# Mutating a minibinder against flagellar rod protein FlgC

The target was the flagellar basal-body rod protein FlgC from Alphaproteobacteria.

Target sequence: MAGNLSVSADIAVSGMKAQSERLRIISENMANADSIGIRPGEDPYRRQVVTFKDYIDKETGAKMVKVDKVVPDESQFPLKYDPNHPAANAEGYVAMPNVNPLIEMMDLKEAQRSYDANLSMMQTARDMNSKVLDLLK

Starting binder sequence: DDDDDDDDDARTFLKALATLEKHGIDDDDDIKAVEFLARRFEELGPNNPEAAREVRRRASFVIRDARARLR

This is the structural model for those sequences.
Amino acid sequence: MAGNLSVSADIAVSGMKAQSERLRIISENMANADSIGIRPGEDPYRRQVVTFKDYIDKETGAKMVKVDKVVPDESQFPLKYDPNHPAANAEGYVAMPNVNPLIEMMDLKEAQRSYDANLSMMQTARDMNSKVLDLLK
Amino acid sequence: DDDDDDDDDARTFLKALATLEKHGIDDDDDIKAVEFLARRFEELGPNNPEAAREVRRRASFVIRDARARLR
Repeated sequence: MAGNLSVSADIAVSGMKAQSERLRIISENMANADSIGIRPGEDPYRRQVVTFKDYIDKETGAKMVKVDKVVPDESQFPLKYDPNHPAANAEGYVAMPNVNPLIEMMDLKEAQRSYDANLSMMQTARDMNSKVLDLLK
Repeated sequence: DDDDDDDDDARTFLKALATLEKHGIDDDDDIKAVEFLARRFEELGPNNPEAAREVRRRASFVIRDARARLR
């Protein structure tokens, strides 16, 4: 009983950590949603994407999760016609970051929901473990 | 050099918050998302208490303003 509650808490903590790392990348994308180049044809900020991987905890055999990689989003930069901008190319177009703040907000809400679900599971497991230990006093 | 990393994190958060304000904080779920962001920043950047206070102050203002608009 207590051992299973401890493993459940550890699994939940791994999920919380993974979502906190995702949050850091979401924040970086939002912060750079308007980070345009300063020279003709210069690429703007490129959106970053977090990937996750499972791993098996050697002591418990439990499947846990962690951030695997932070990789660039390969989608094309949107083009904005602004021939007076210093970063405009010869045709008058400026490459804009491939960051959509609405998508980043949706990802933030998903990270929040996943984090809170894992937090609730972790708190429940630890509360139940504490009650079991109190009965053994 | 140690201060530079913490200042960059705070600058990143404050710019992210500005982006959120620009797009609109329009309902309770948006407010919860801003609260979540602010709390996680405090966990991710613990070594500069002045920066952490500024982040908390700015997030609190944004949240209060948004709540006032929603009532």

Every structure and binding effect described here was inferred by computation, and none was measured.

## Mutant 1: F to H at position 13

Binder F13, in helix 1, had no steady contact with the target. Histidine was predicted to diminish binding greatly, and the starting design remained the incumbent, the best so far. No reliable pose emerged. Interface contacts did not explain the loss, though F13 may have supported the binder's own fold.

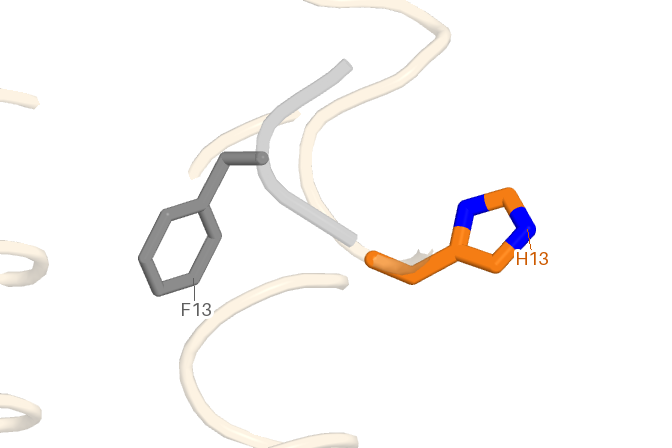
F to H at position 13, with the old side chain gray and the new orange; target residues, blue elsewhere, are too distant to appear. Only one of the repeated predictions is pictured each time, with dashes for its possible hydrogen bonds; the discussion ignores those that don't recur across predictions.

## Mutant 2: A to V at position 16

In helix 1, binder A16 rested against target S27 and M30. Valine gave a predicted loss. It kept both contacts and reached target A31, but binder T12 lost target E28, suggesting that the branched side chain nudged the helix out of place.

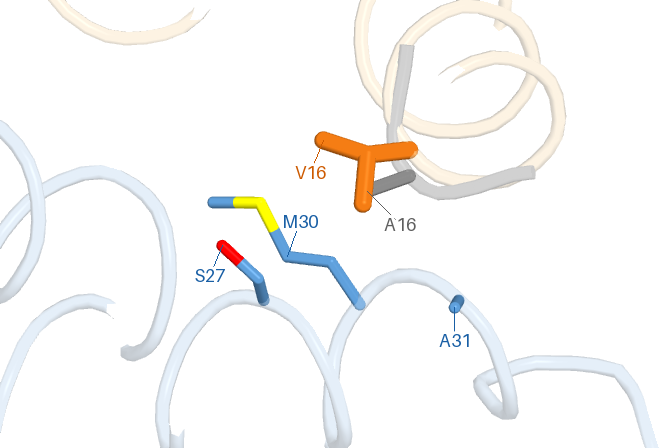
A to V at position 16, with target S27, M30 and A31.

## Mutant 3: D to E at position 29, K to M at 32, L to A at 37, R to K at 40

In helix 2, binder D29 and K32 grazed target K109 and Q112, respectively. Binder L37 and R40 both met target L23, with R40 also reaching Y115. The combination was predicted to destabilize the complex severely and could not be placed with confidence. Shrinking L37 may have uncovered target L23, but no mutation was isolated.

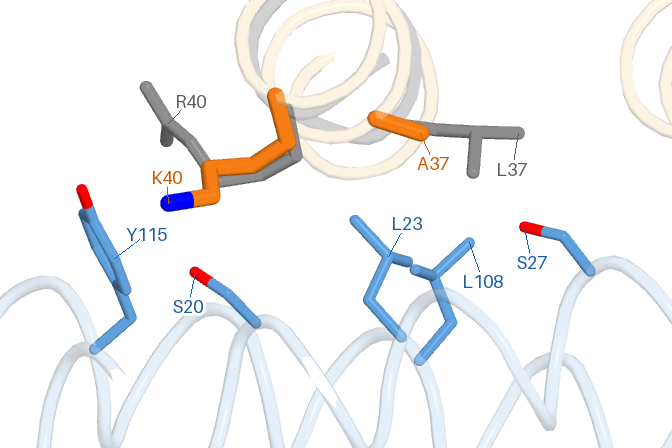
R to K at position 40 and L to A at 37, with target L23, L108 and Y115.

## Mutant 4: F to K at position 36

Binder F36, in helix 2, nestled among target L23, L108, A111, Q112 and Y115. The lysine mutant was far less likely to bind, by the model. Its pose was uncertain, plausibly because a flexible, charged chain suited this largely nonpolar patch poorly.

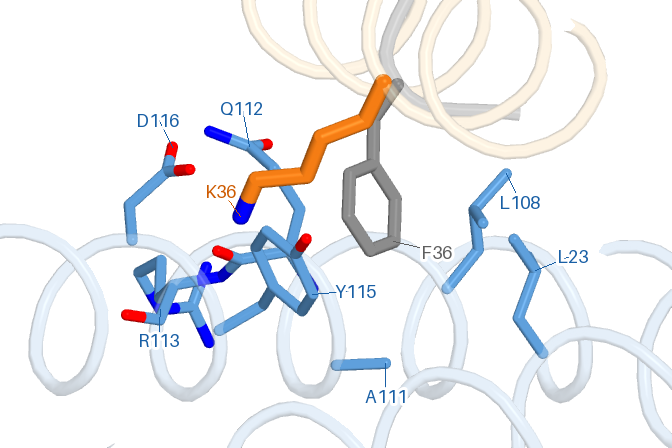
F to K at position 36, with target L23, L108, A111, Q112 and Y115.

## Mutant 5: A to L at position 16, D to A at 30, F to I at 36, R to F at 40

Binder A16 touched target S27 and M30, while binder D30 met target M105 and formed a salt bridge with K109. Binder F36 filled the patch around target L108, and binder R40 lay against target L23 and Y115. A large predicted loss followed, with no dependable pose. Crowding at 16, the missing charge at 30 and the missing ring at 36 were all possible causes.

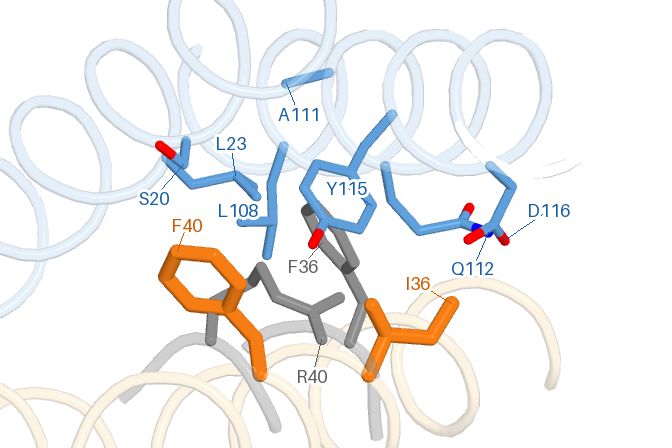
F to I at position 36 and R to F at 40, with target L23, L108 and Y115.

## Mutant 6: L to I at position 20, F to R at 36, L to A at 37, L to F at 44

Binder L20 contacted target M30 and M105, binder F36 and L37 shared target L23, and binder L44 brushed target S20 and R24. Together the mutations were predicted to diminish binding sharply. The model found no convincing placement. Charge at 36 was a likely contributor, given the lysine result, although the other mutations may also have mattered.

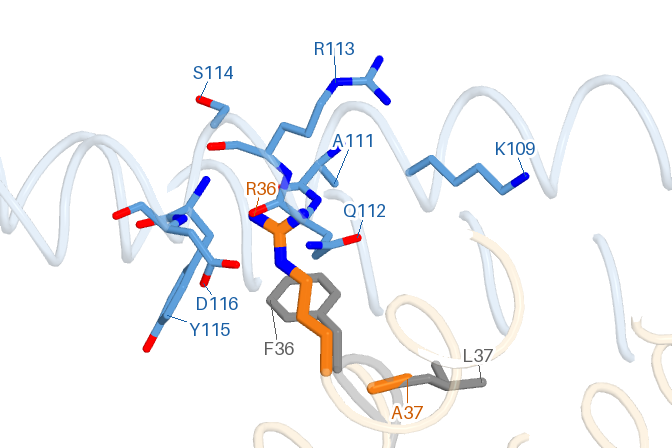
F to R at position 36 and L to A at 37, with target A111, Q112 and Y115.

## Mutant 7: K to Q at position 15, K to D at 22, D to E at 27, F to H at 36

Binder K15 leaned on target A31, and binder K22 paired with target D34. Binder loop residue D27 skimmed target K109, while binder F36 occupied its nonpolar patch. By the model, this mutant was much less likely to bind, and its pose was unresolved. Aspartate may have repelled target D34, and histidine may have been too small and polar at 36.

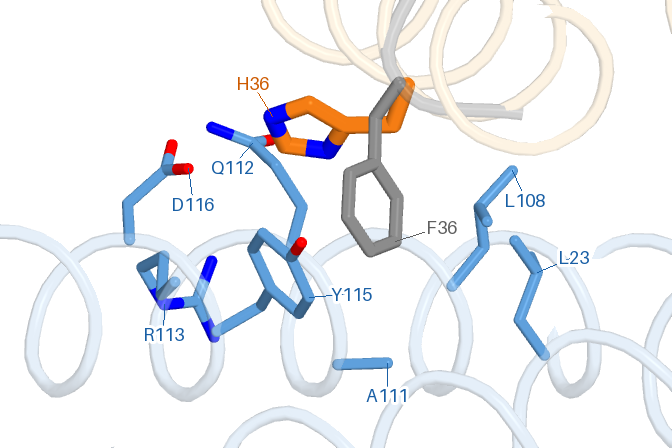
F to H at position 36, with target L23, L108, Q112 and Y115.

## Mutant 8: F to M at position 36

The ring of binder F36 touched target L23, L108, A111, Q112 and Y115. Methionine was predicted to destabilize the complex greatly, leaving no trustworthy pose. Hydrophobicity alone seemed insufficient, and the patch probably needed a broad, rigid ring.

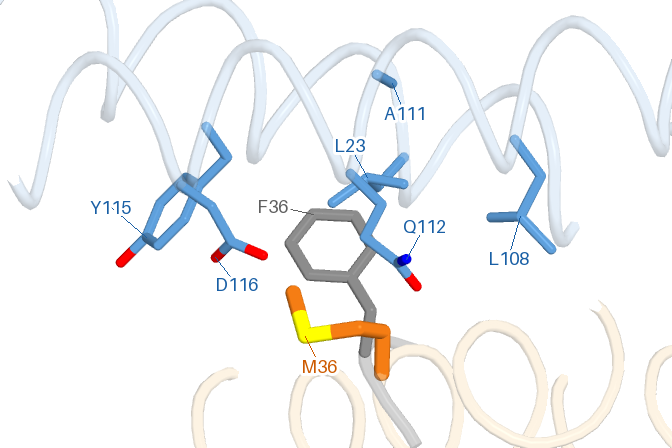
F to M at position 36, with target L23, L108, A111 and Y115.

## Mutant 9: F to W at position 36

Binder F36 bridged target L23 and the helical stretch carrying L108, A111, Q112 and Y115. Tryptophan was predicted to boost binding, and this mutant became the incumbent. W36 kept the same partners, and binder A33 gained contact with target K109. The larger aromatic surface probably filled the patch more completely.

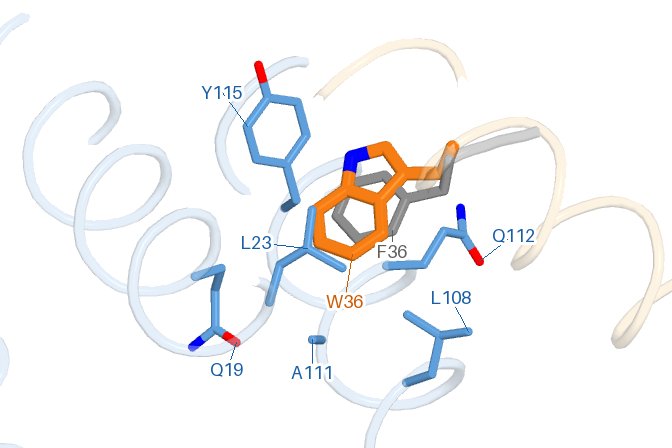
F to W at position 36, with target L23, L108, A111, Q112 and Y115.

## Mutant 10: K to R at position 32

Binder K32, in helix 2, made only glancing contact with target Q112. Arginine left predicted binding about the same and was not kept. Its contact was equally marginal, consistent with one long, positive side chain replacing another at the interface's edge.

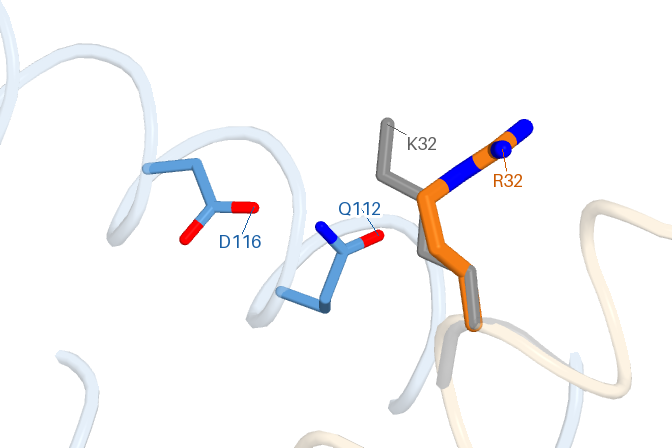
K to R at position 32, with target Q112 and D116.

## Mutant 11: L to K at position 20

In helix 1, binder L20 sat against target M30 and M105. Lysine brought a large predicted loss. The binder adopted a different pose, with K20 against target N100, P101 and L102. The cost of burying a charge between methionines probably drove the shift.

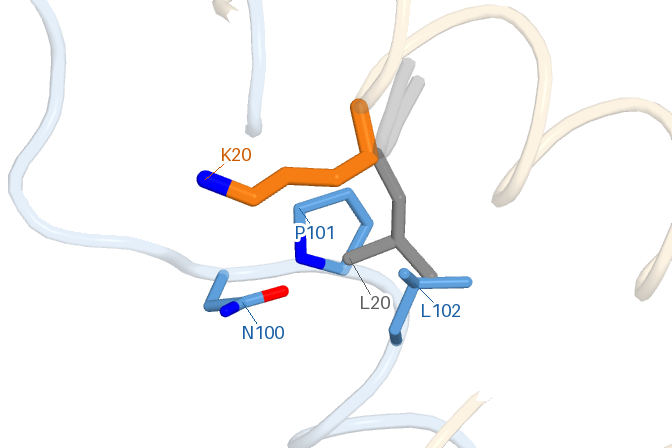
L to K at position 20, with target N100, P101 and L102.

## Mutant 12: F to H at position 13

Binder F13 still lacked a steady target contact in the W36 incumbent. Histidine was again predicted to diminish binding greatly, with no reliable pose. The repeat suggested a structural role for phenylalanine that the contacts did not reveal.

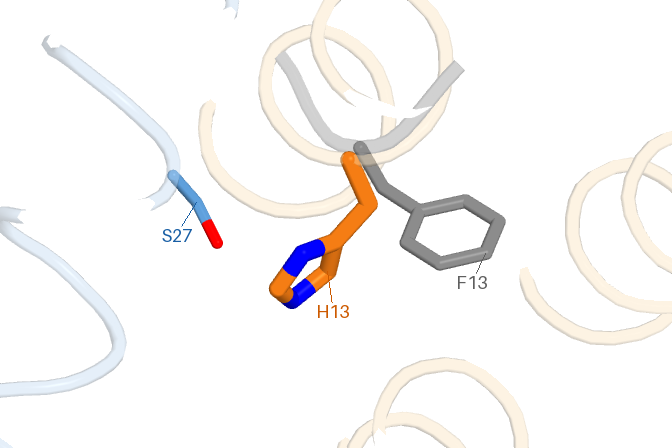
F to H at position 13, with target S27.

## Mutant 13: R to M at position 40

Binder R40 lay against target L23 and Y115 and hydrogen-bonded to the latter. Predicted stability was essentially unchanged with methionine, so the incumbent stayed. M40 touched both residues without the hydrogen bond, suggesting that nonpolar contact was the main contribution here.

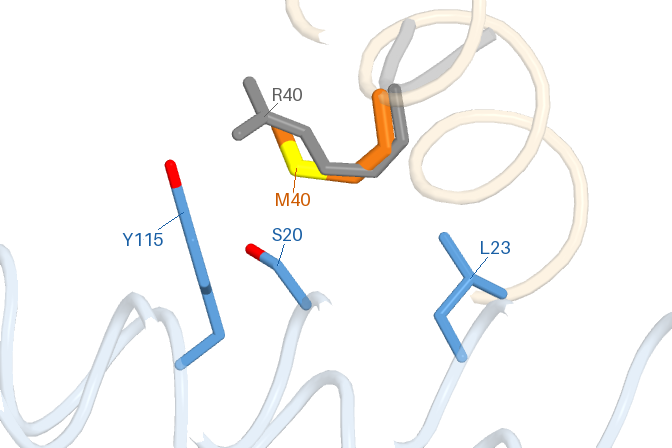
R to M at position 40, with target S20, L23 and Y115.

## Mutant 14: W to F at position 36, L to F at 37, R to L at 40, S to D at 60

Binder W36, L37 and R40 converged on target L23, while binder S60, in helix 3, had no steady target partner. The set was predicted to destabilize the complex.

Binder F36 lost target L23, which binder F37 touched along with target S27 and L108. Binder L40 kept the packing but not the hydrogen bond, and binder A33 lost target K109. A salt bridge formed from binder R39 to target D116, and a hydrogen bond from binder E43 to target Y115. Giving up tryptophan may have outweighed these additions, though the effects were not separated.

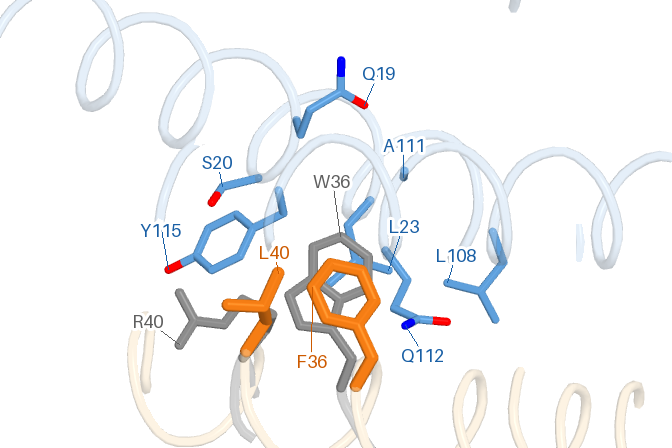
W to F at position 36 and R to L at 40, with target L23, L108 and Y115.

## Mutant 15: A to L at position 16, L to I at 20, D to N at 29, A to G at 33

Binder A16 and L20 shared target M30, binder D29 grazed target K109, and binder A33 met target L108 and K109. The model rated this mutant far less likely to bind and could not place it reliably. Leucine may have crowded position 16, as valine seemed to, and glycine may have loosened helix 2.

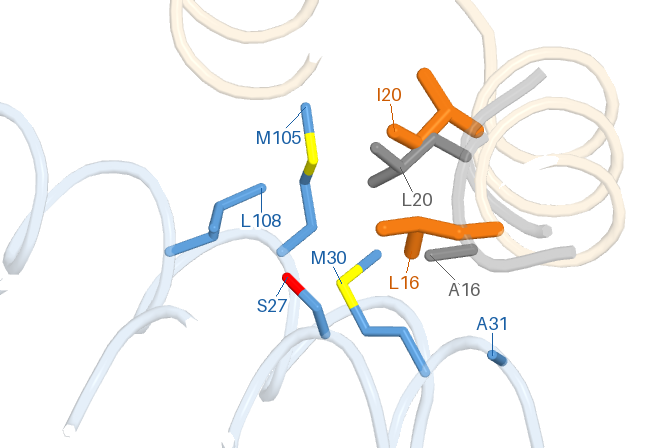
A to L at position 16 and L to I at 20, with target S27, M30 and M105.

## Mutant 16: K to L at position 15

Binder K15, in helix 1, rested on target A31. Leucine was predicted to diminish binding. It still touched A31, so the contacts offered no explanation.

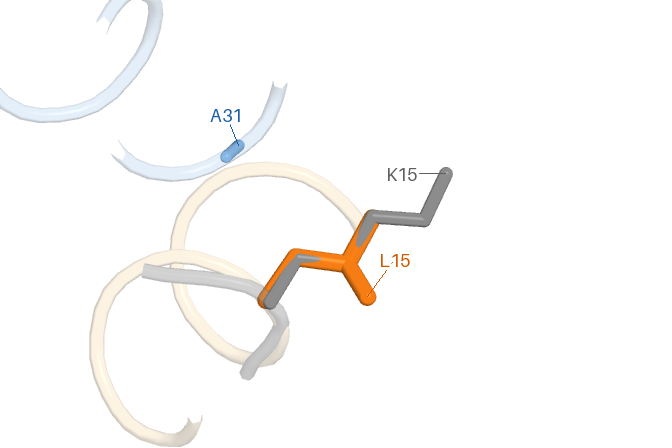
K to L at position 15, with target A31.

## Mutant 17: D to N at position 30

Binder D30, in helix 2, touched target M105 and formed a salt bridge with target K109. Asparagine produced a predicted loss. It kept the M105 contact but offered K109 only a hydrogen bond. Because the two side chains are similar in shape, the missing negative charge was the likely cause.

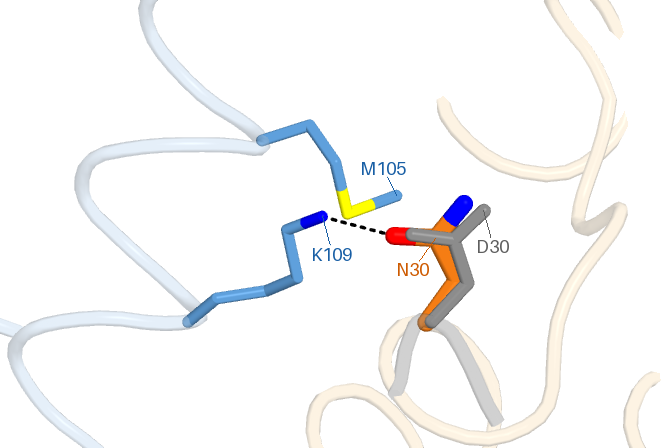
D to N at position 30, with target M105 and K109.

## Mutant 18: F to W at position 41

Binder F41, in helix 2, contacted target S27. Tryptophan made little difference to predicted binding and was not adopted. W41 had no steady target contact, suggesting that this position added little to the interface.

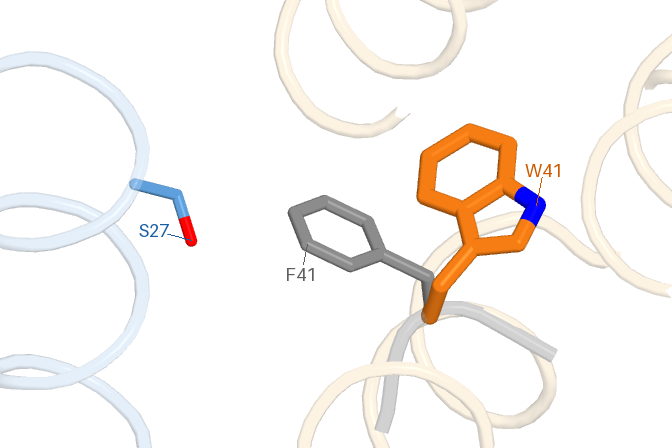
F to W at position 41, with target S27.

## Mutant 19: I to P at position 25, D to E at 28, K to R at 32, R to M at 40

Binder I25, in a loop, and D28, in helix 2, had no steady target partners. Binder K32 brushed target Q112, and binder R40 met target L23 and Y115. The combination was predicted to stabilize the complex and became the incumbent.

Binder P25 and E28 still lacked steady contacts, but R32 now settled against target Q112. Binder M40 kept both partners without the hydrogen bond, and binder F13 gained target L23. The mutations at 32 and 40 had each been neutral alone, so the gain may have come from their pairing, from proline stiffening the loop or from glutamate favoring the helix.

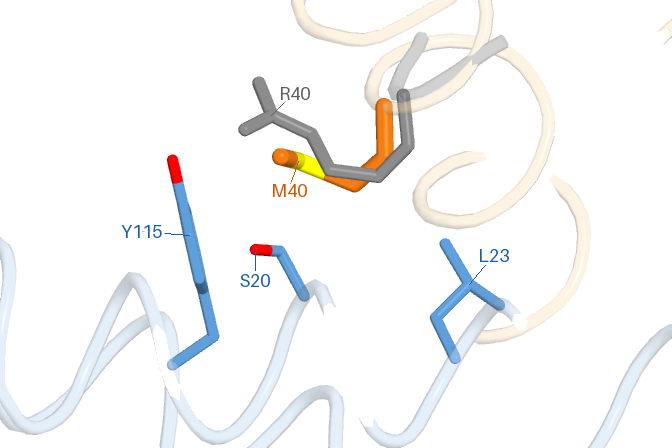
R to M at position 40, with target S20, L23 and Y115.

## The final design and what FlgC favored

Mutant 19 was the best design overall: DDDDDDDDDARTFLKALATLEKHGPDDEDDIRAVEWLARMFEELGPNNPEAAREVRRRASFVIRDARARLR

It carried P25, E28, R32, W36 and M40. Its interface was modelled with confidence, and it showed a large predicted gain over the start.

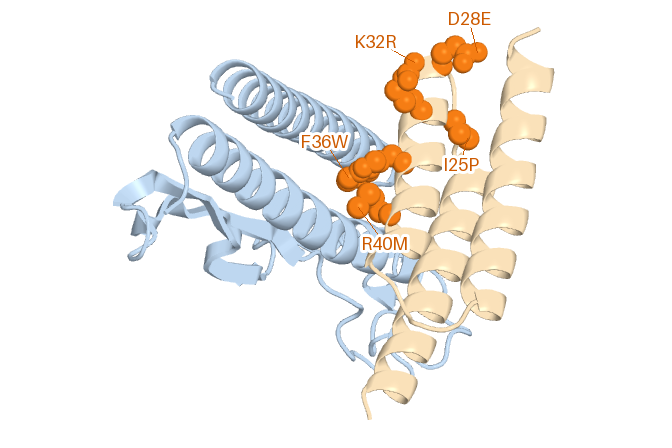
The final complex, with the target pale blue, the binder pale orange and side chains that differ from the start as orange spheres.

The predictions favored a large aromatic residue at binder position 36, tryptophan above phenylalanine, against target L23, L108, A111, Q112 and Y115. They also favored a small alanine at 16 against target S27 and M30, a nonpolar leucine at 20 against target M30 and M105, and a negative charge at 30 facing target K109. Binder F13 and K15 were worth keeping, for less clear reasons. Position 40 accepted arginine or methionine against target L23 and Y115, and positions 32 and 41 tolerated conservative swaps.

Salt bridges from binder D9, K22 and R39 to target R24, D34 and D116, respectively, also lined the final interface, although none was tested alone. The predictions argued against charge at 20 or 36, losing the ring at 36, adding bulk at 16 and neutralizing position 30.